# Engineering a nanobody against thioredoxin

The target is a eukaryotic thioredoxin: MVVKELTSKTDFDHAIQADKLVVIDFYATWCGPCRMISPYLEELSSDATLNEKGVLFYKVDVDKLADVAQEVGITAMPTFICYRKGKKVEELVGASKDRLKHMIEKNA

The starting nanobody, numbered sequentially rather than by an antibody scheme, is: QVQLQESGGGLVQAGGSLRLSCAVSGIIFSVYGFYWYRQAPGKQRELVAIITTSGLKFYADSAKGRFTISRDNTKNTVYLQMDNLKPEDTAVYYCNAQSPEHEYWGQGTQVTVSS

Predicted starting complex, target first:
Amino acid sequence: MVVKELTSKTDFDHAIQADKLVVIDFYATWCGPCRMISPYLEELSSDATLNEKGVLFYKVDVDKLADVAQEVGITAMPTFICYRKGKKVEELVGASKDRLKHMIEKNA
Amino acid sequence: QVQLQESGGGLVQAGGSLRLSCAVSGIIFSVYGFYWYRQAPGKQRELVAIITTSGLKFYADSAKGRFTISRDNTKNTVYLQMDNLKPEDTAVYYCNAQSPEHEYWGQGTQVTVSS
């Protein structure tokens, strides 16, 4: 229903272990493209088909969780990473709505 | 009046080093994230490095291990240290400042790496 903020490394490590697709938005509050695509990710988080498949949506502020952002290897913002059972499934760098939707639907 | 003024470019031999500076005025420096971009002739502008408001650093694959972005909040200046330069690094380098509501670009500084 909503994109949930992860506020600790412990919460991040726990969230990515789910046996369902986990989508994480790595963003910064000062990042223009991040702000422009954020409403679309919220829209996807409310999609009935994705919710029925159990897709979980989270976001990480790279300035607040710098250790997580560095460990994951972010090169730019926004970066969207799909996880399942603690493993990276796919990654999208940049603010493309079409590519974001495709990545999530393909892996859900 | 917001100004981003790049300097430190020039001609350098392959394997050499340059340090670019971006002197910033007219904004509250500490609340902006900063980027270095570059654009070679006939190519699209590409991201090189990012430094966040908290000082966290990110690099494009082409820059990792060779380039270092930094910021000095007391001098309102952003730097790009470029080591082990290659001819492929030849481009105009641009400083960019972002906040949620504003984006500013510098005029660019030319870096030319000869073989």
């Amino acid at each position: 229903m909503v994109v949930k903020e992860l506020t600790s490394k412990t919460d991040f490590d726990h969230a990515i272990q789910a046996d369902k697709l986990v989508v994480i938005d790595f963003y910064a509050t000062w990042c223009g493209p991040c702000r422009m695509i954020s409403p679309y990710l919220e829209e996807l988080s409310s999609d009935a088909t994705l919710n029925e498949k159990g897709v979980l949506f989270y976001k990480v502020d790279v300035d607040k969780l710098a250790d997580v952002a560095q460990e994951v290897g972010i090169t730019a913002m926004p970066t969207f990473i799909c996880y399942r059972k603690g493993k990276k499934v796919e990654e999208l760098v940049g603010a493309s709505k079409d590519r974001l939707k495709h990545m999530i639907e393909k892996n859900a | 009046q917001v100004q981003l003024q790049e300097s430190g470019g020039g001609l350098v031999q392959a394997g050499g080093s340059l340090r670019l500076s971006c002197a910033v005025s007219g904004i509250i420096f500490s609340v902006y994230g900063f980027y270095w971009y570059r654009q070679a002739p006939g190519k699209q502008r590409e991201l090189v490095a990012i430094i966040t408001t908290s000082g966290l650093k990110f690099y494009a694959d082409s820059a990792k291990g060779r380039f270092t972005i930094s910021r000095d909040n007391t001098k309102n200046t952003v730097y790009l240290q470029m080591d082990n330069l290659k001819p492929e690094d030849t481009a105009v380098y641009y400083c960019n400042a972002q906040s949620p509501e504003h984006e500013y670009w510098g005029q660019g500084t030319q870096v030319t790496v000869s073989s």

All structures and binding outcomes described here are computed predictions, not measurements.

## Trial 1: T52S, T53I, S99D

In the binder's CDR2, Thr52 and Thr53 each rest against target Trp30 and hydrogen-bond to target Asp63. Ser99, in CDR3, only grazes Trp30. Together, the three swaps are predicted to be severely damaging. No reliable complex emerges, so there are no new contacts to examine, and the loss cannot be assigned to one swap. The starting design remains the running best.

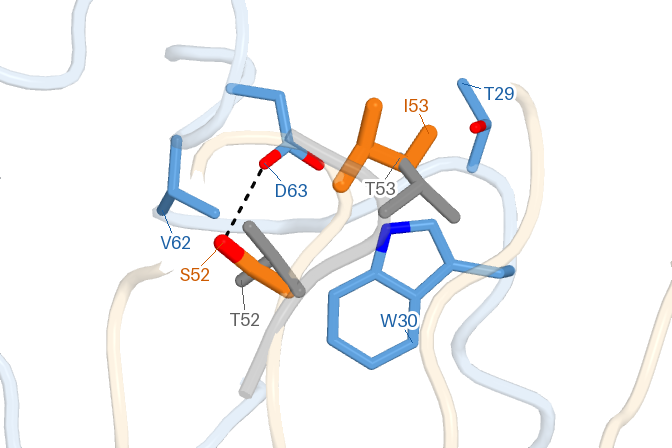
T53I and T52S near target Trp30 and Asp63, with old side chains in gray, new ones in orange and target residues in blue. These views use one predicted model apiece and draw its polar contacts as dashes; the text goes by what most predictions agree on, which may be fewer bonds.

## Trial 2: G33A, P100E

Binder Gly33, in CDR1, lies at the edge of target Trp30. Pro100, in CDR3, packs against that tryptophan and forms a backbone hydrogen bond with target Arg35. The variant scores far below the starting design and is set aside. Both swaps alter backbone freedom, restricting it at 33 and releasing it at 100, but without a credible pose their role is unclear.

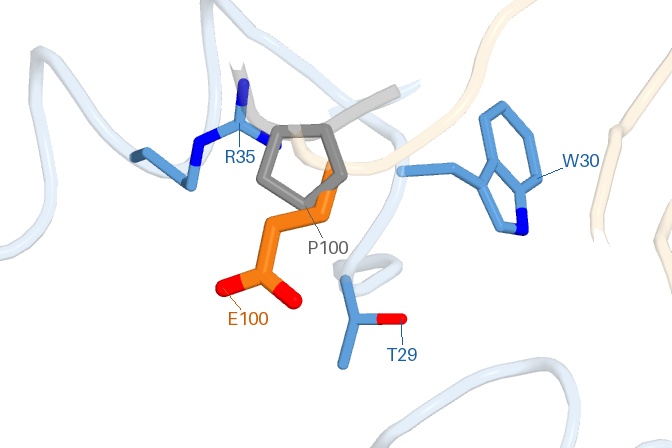
P100E beside target Thr29, Trp30 and Arg35.

## Trial 3: T52S, T53I, P100E

These swaps replace the binder's two threonines that contact target Trp30 and Asp63, along with the proline that contacts Trp30 and Arg35. The combination is predicted to be advantageous and becomes the running best.

Ser52 preserves the packing on Trp30 and the hydrogen bond to Asp63. Ile53 gives up its hydrogen bond and packs against both residues, while Glu100 meets target Thr29 and keeps the backbone bond to Arg35. Elsewhere, binder Ile50 reaches Trp30 and Ser99 gains a backbone bond to Arg35, although Lys57 loses its bond to target Gln70 and Phe58 leaves target Ala69.

More hydrocarbon around the tryptophan may explain the gain. The only difference from trial 1 is P100E in place of S99D, so the CDR3 sequence appears to matter greatly.

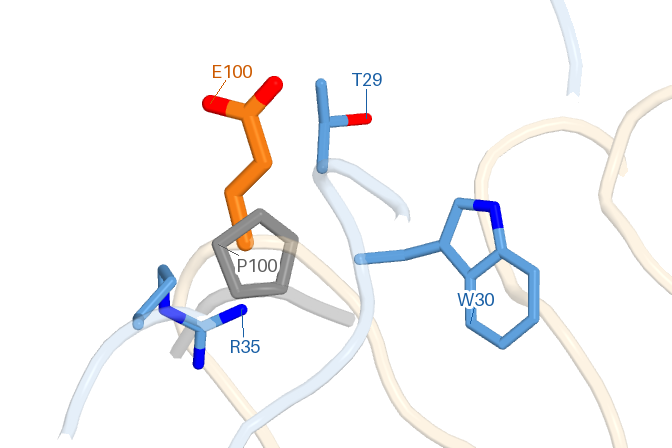
P100E with target Thr29, Trp30 and Arg35.

## Trial 4: I53R, S99E, E100Q

Binder Ile53 lies against target Trp30 and Asp63. Ser99 and Glu100 make backbone hydrogen bonds to target Arg35, and Glu100 also touches Thr29. The result is a large predicted loss, and the swaps are dropped. Arg53 and Glu99 might seem to complement Asp63 and Arg35, but charges pair well only with suitable geometry, and no dependable pose is found to show it.

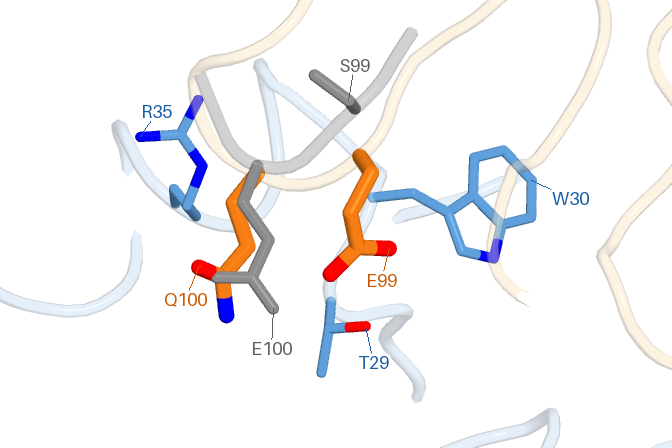
E100Q and S99E near target Thr29, Trp30 and Arg35.

## Trial 5: G33A, Q98R

Binder Gly33 makes only glancing contact with target Trp30, while Gln98, in CDR3, hydrogen-bonds to the backbone of target Gly32. This pair scores above the running best and is carried forward.

Ala33 now packs against Trp30, whereas Arg98 loses the bond to Gly32 and merely brushes the tryptophan. Binder Ile53 gains a backbone hydrogen bond to target Asp63. Meanwhile, Ile50 withdraws from target Ala76 and Met77, and Phe58 from Val62. The new methyl group plausibly fills space beside the indole ring, though neither swap is isolated. G33A also belongs to the variant in trial 2, so its value may depend on the surrounding sequence.

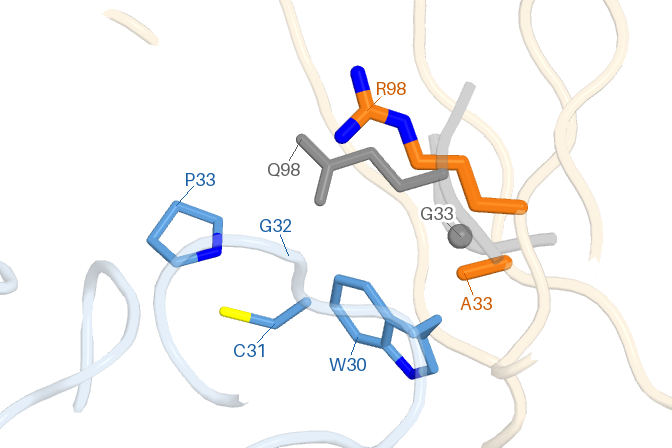
Q98R and G33A beside target Trp30, Cys31, Gly32 and Pro33.

## Trial 6: F58T

Binder Phe58, in CDR2, covers target Ile74, Thr75 and Met77, a loop segment rich in nonpolar atoms. Threonine here is predicted to be strongly deleterious and is not kept. The model cannot place the variant with confidence. Since this is a single swap, the loss belongs to position 58, probably because a short, partly polar side chain cannot fit this patch as the phenyl ring does.

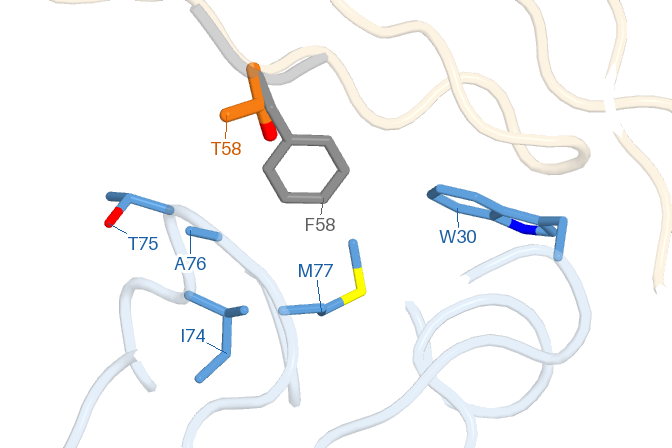
F58T, laid onto the earlier design's pose, with target Ile74, Thr75, Ala76 and Met77.

## Trial 7: Y35W, S99D

Binder Tyr35 packs against target Trp30, and Ser99 now only skims Trp30 and Arg35. The variant falls far below the running best in predicted binding and is discarded. Its position on the target is unresolved. A larger ring at 35 could crowd Trp30, but the new charge at 99 may also contribute.

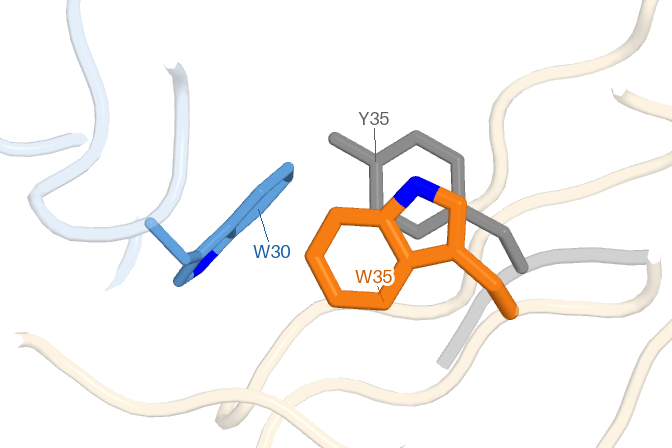
Y35W next to target Trp30.

## Trial 8: I53N, S54Y, S99E

Binder Ile53 contacts target Trp30 and Asp63. Its neighbor Ser54 sits against Asp63 and hydrogen-bonds to it through both backbone and side chain, while Ser99 is peripheral. These swaps are predicted to be highly damaging, leaving the running best unchanged. No convincing complex forms in the model. Lost nonpolar packing at 53 and added bulk at 54 are possible causes, inseparable here from the charge at 99.

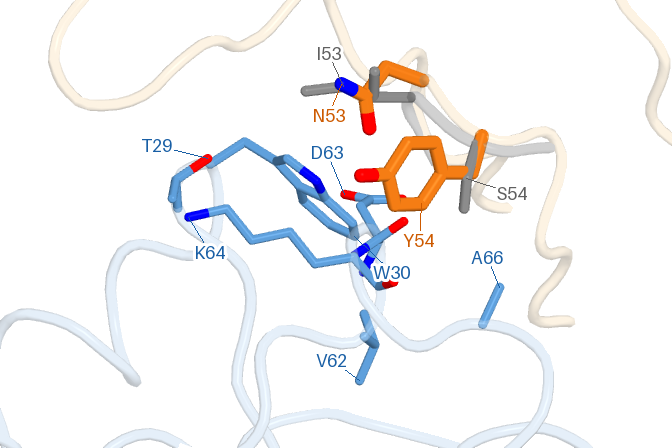
S54Y and I53N, laid onto the earlier design's pose, near target Trp30, Val62 and Asp63.

## Trial 9: I50W, R98E

Binder Ile50, in CDR2, packs against target Trp30, which Arg98 only grazes. A large predicted loss follows, and neither swap is retained. The binding pose is too uncertain to interpret. Tryptophan may be too large for the space that isoleucine occupies, although the charge reversal at 98 could matter as well.

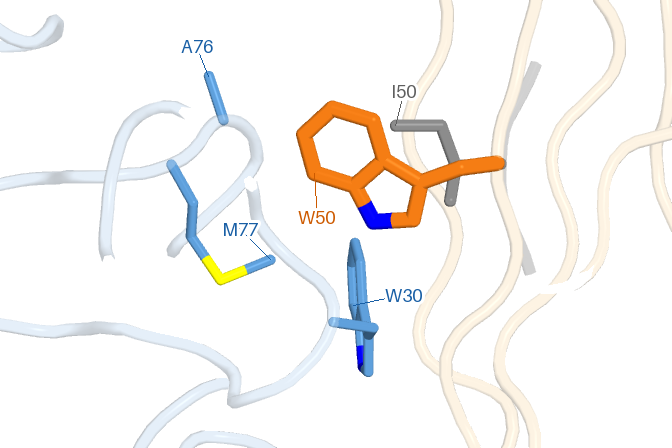
I50W with target Trp30, Ala76 and Met77.

## Trial 10: S54K, E100Y

Binder Ser54 is hydrogen-bonded to target Asp63, and Glu100 rests on target Thr29. The pair scores well below the running best, a large drop, and is set aside with no trustworthy pose. Lysine could in principle pair with Asp63, but a long side chain may fit poorly where the backbone already approaches the aspartate. The effect of Tyr100 is unknown.

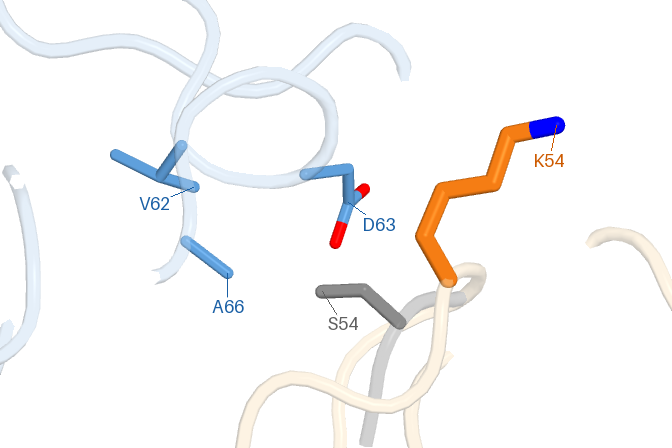
S54K beside target Val62, Asp63 and Ala66.

## Trial 11: S54N, F58W

Binder Ser54 engages target Asp63, while Phe58 lies across target Ile74, Thr75 and Met77. Enlarging both is predicted to be sharply deleterious, so the running best stands. No reliable pose is obtained. Asparagine can still hydrogen-bond and tryptophan is still aromatic, which suggests that size or shape is limiting at one or both sites.

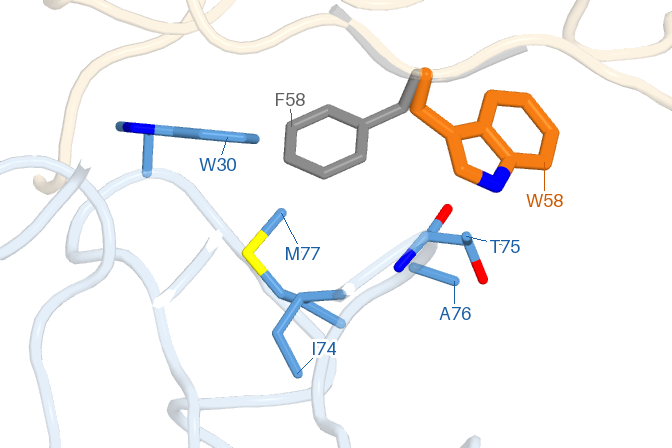
F58W, laid onto the earlier design's pose, with target Ile74, Thr75, Ala76 and Met77.

## Trial 12: S54A

This swap removes the hydroxyl through which binder Ser54 makes its side-chain hydrogen bond to target Asp63. It is predicted to be beneficial, and the variant becomes the running best.

Ala54 retains the backbone hydrogen bond and the packing against Asp63. The hydroxyl is therefore dispensable, perhaps because its bond does not repay the cost of shedding water. A preference for a small side chain also fits the losses with tyrosine, lysine and asparagine, although each of those comes with other swaps.

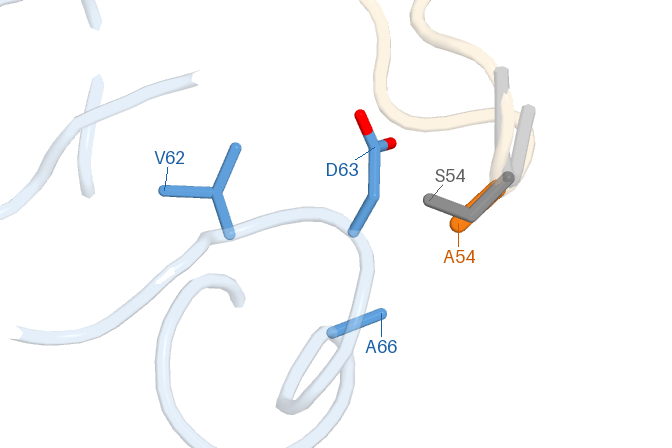
S54A beside target Val62, Asp63 and Ala66.

## Trial 13: R98Q, S99D

Binder Arg98 and Ser99 each make only marginal contact with target Trp30. The swaps are predicted to be tolerated, scoring about level with the running best, which is retained.

Gln98 still grazes Trp30, and Asp99 lightly touches Trp30 and Arg35. Their peripheral location probably explains the neutral result. Asp99 is thus acceptable in this setting despite the losses in trials 1 and 7, and the easy return to glutamine hints that Ala33 matters more than Arg98 in trial 5.

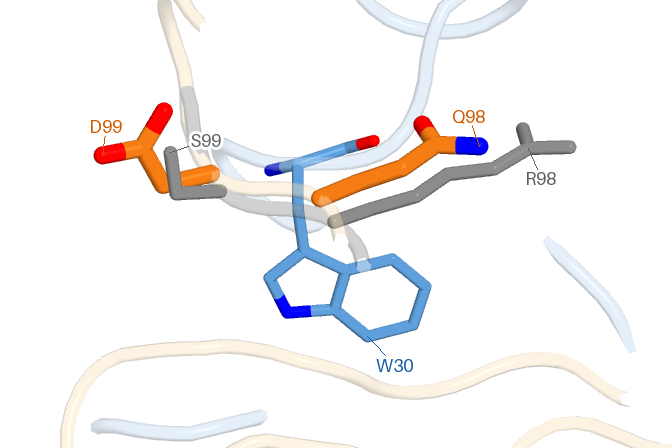
R98Q and S99D near target Trp30.

## Trial 14: I50S, S52T, A54S

Binder Ile50 and Ser52 pack against target Trp30, and Ser52 and the backbone of Ala54 hydrogen-bond to target Asp63. The variant scores far below the running best and is dropped, with no well-defined complex. Thr52 and Ser54 both occur in earlier designs that dock, so suspicion falls on Ser50, which removes hydrocarbon beside the tryptophan. The trial does not isolate that effect.

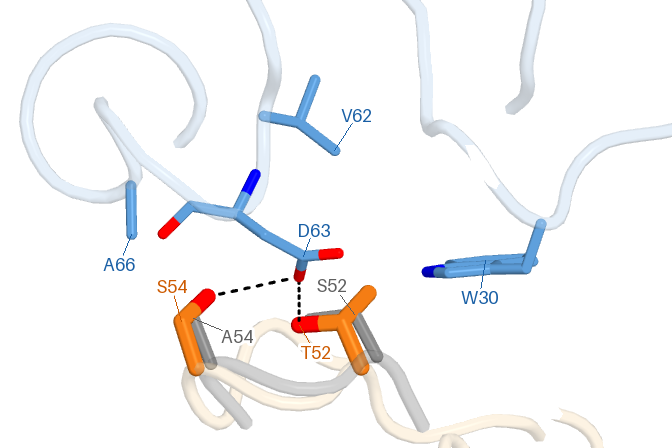
A54S and S52T near target Trp30, Val62, Asp63 and Ala66.

## Trial 15: I53V, L56V, F58G

Binder Ile53 contacts target Trp30 and Asp63, and Leu56 lies against target Val62 and the helix residues Ala66 and Gln70. Phe58 spans target Ile74 through Met77. Shortening all three brings a large predicted loss, and the swaps are discarded. No credible pose remains. Given trial 6, removing the phenyl ring may be enough to explain this, so the two valines cannot be judged separately.

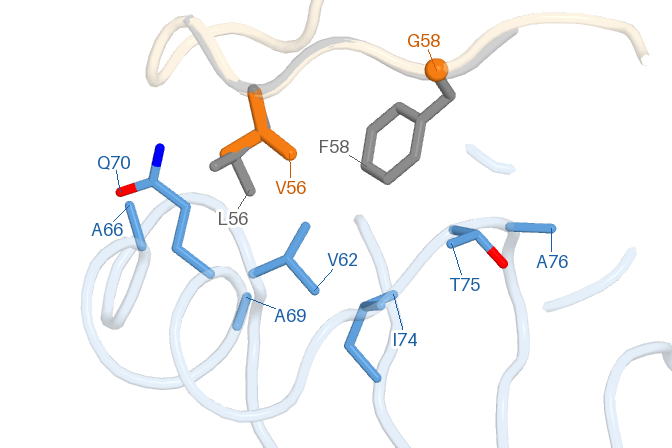
L56V and F58G, laid onto the earlier design's pose, near target Val62, Ala66, Gln70 and Ile74.

## Trial 16: Y35Q, S52M, R98H

Binder Tyr35 and Ser52 both pack against target Trp30, with Ser52 also bonding to target Asp63. Arg98 sits at the tryptophan's fringe. The set is predicted to be heavily damaging and is not adopted. Glutamine removes an aromatic surface, and methionine replaces a hydrogen-bonding hydroxyl with a long nonpolar chain. Either could be responsible, but the model offers no firm pose to distinguish them.

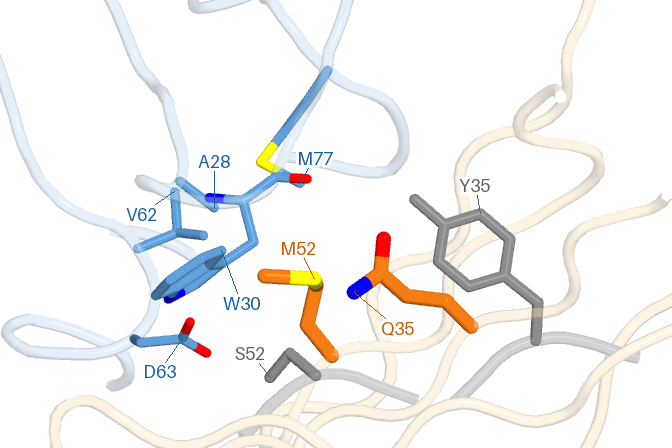
S52M and Y35Q around target Trp30, Val62, Asp63 and Met77.

## Trial 17: F58S

Binder Phe58 rests on target Ile74, Thr75, Ala76 and Met77. With serine in its place, the design scores far below the running best, which again stands. The variant has no reliable pose. As with threonine, a single swap to a small polar residue is enough, supporting the inference that the phenyl ring anchors this part of the interface.

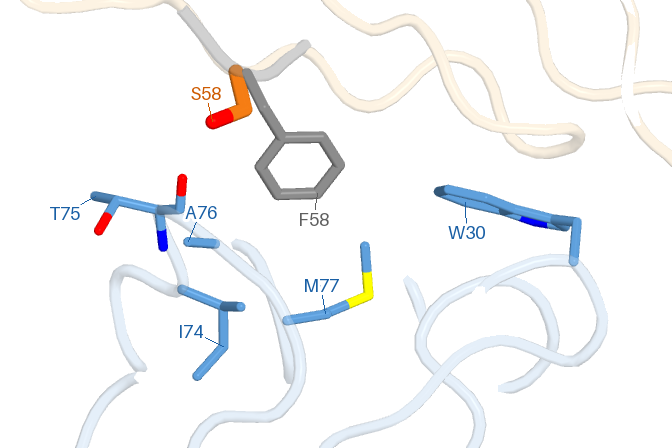
F58S, laid onto the earlier design's pose, with target Ile74, Thr75, Ala76 and Met77.

## What the predictions favor

The best design overall comes from trial 12 and carries G33A, T52S, T53I, S54A, Q98R and P100E. It has a confidently modelled interface and scores far above the starting nanobody.

Its sequence is: QVQLQESGGGLVQAGGSLRLSCAVSGIIFSVYAFYWYRQAPGKQRELVAIISIAGLKFYADSAKGRFTISRDNTKNTVYLQMDNLKPEDTAVYYCNARSEEHEYWGQGTQVTVSS

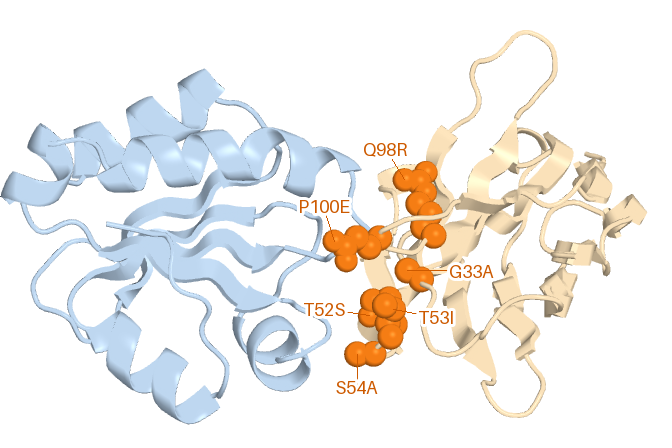
The final complex, with the target in pale blue, the binder in pale orange and side chains that differ from the start as orange spheres.

The predictions favor a close, largely nonpolar enclosure for target Trp30, supplied by binder Ala33, Tyr35, Ile50, Ser52 and Ile53. At target Asp63, they favor a small hydroxyl-bearing residue at binder position 52 and backbone hydrogen bonds from 53 and 54, with alanine preferred to serine at 54. Binder Leu56 provides aliphatic contact with target Val62, Ala66 and Gln70, and Phe58 covers Ile74 through Met77. CDR3 contributes less directly: Glu100 touches target Thr29, and positions 98 and 99 allow some variation, depending on context.

The clearest change to avoid is a small polar residue at binder position 58. Combined swaps give weaker evidence against tryptophan at 35, 50 or 58, small or nonaromatic polar replacements at 50 or 35, and larger side chains at 52 or 54. Overall, this target is predicted to reward a snug fit more than added bulk or charge.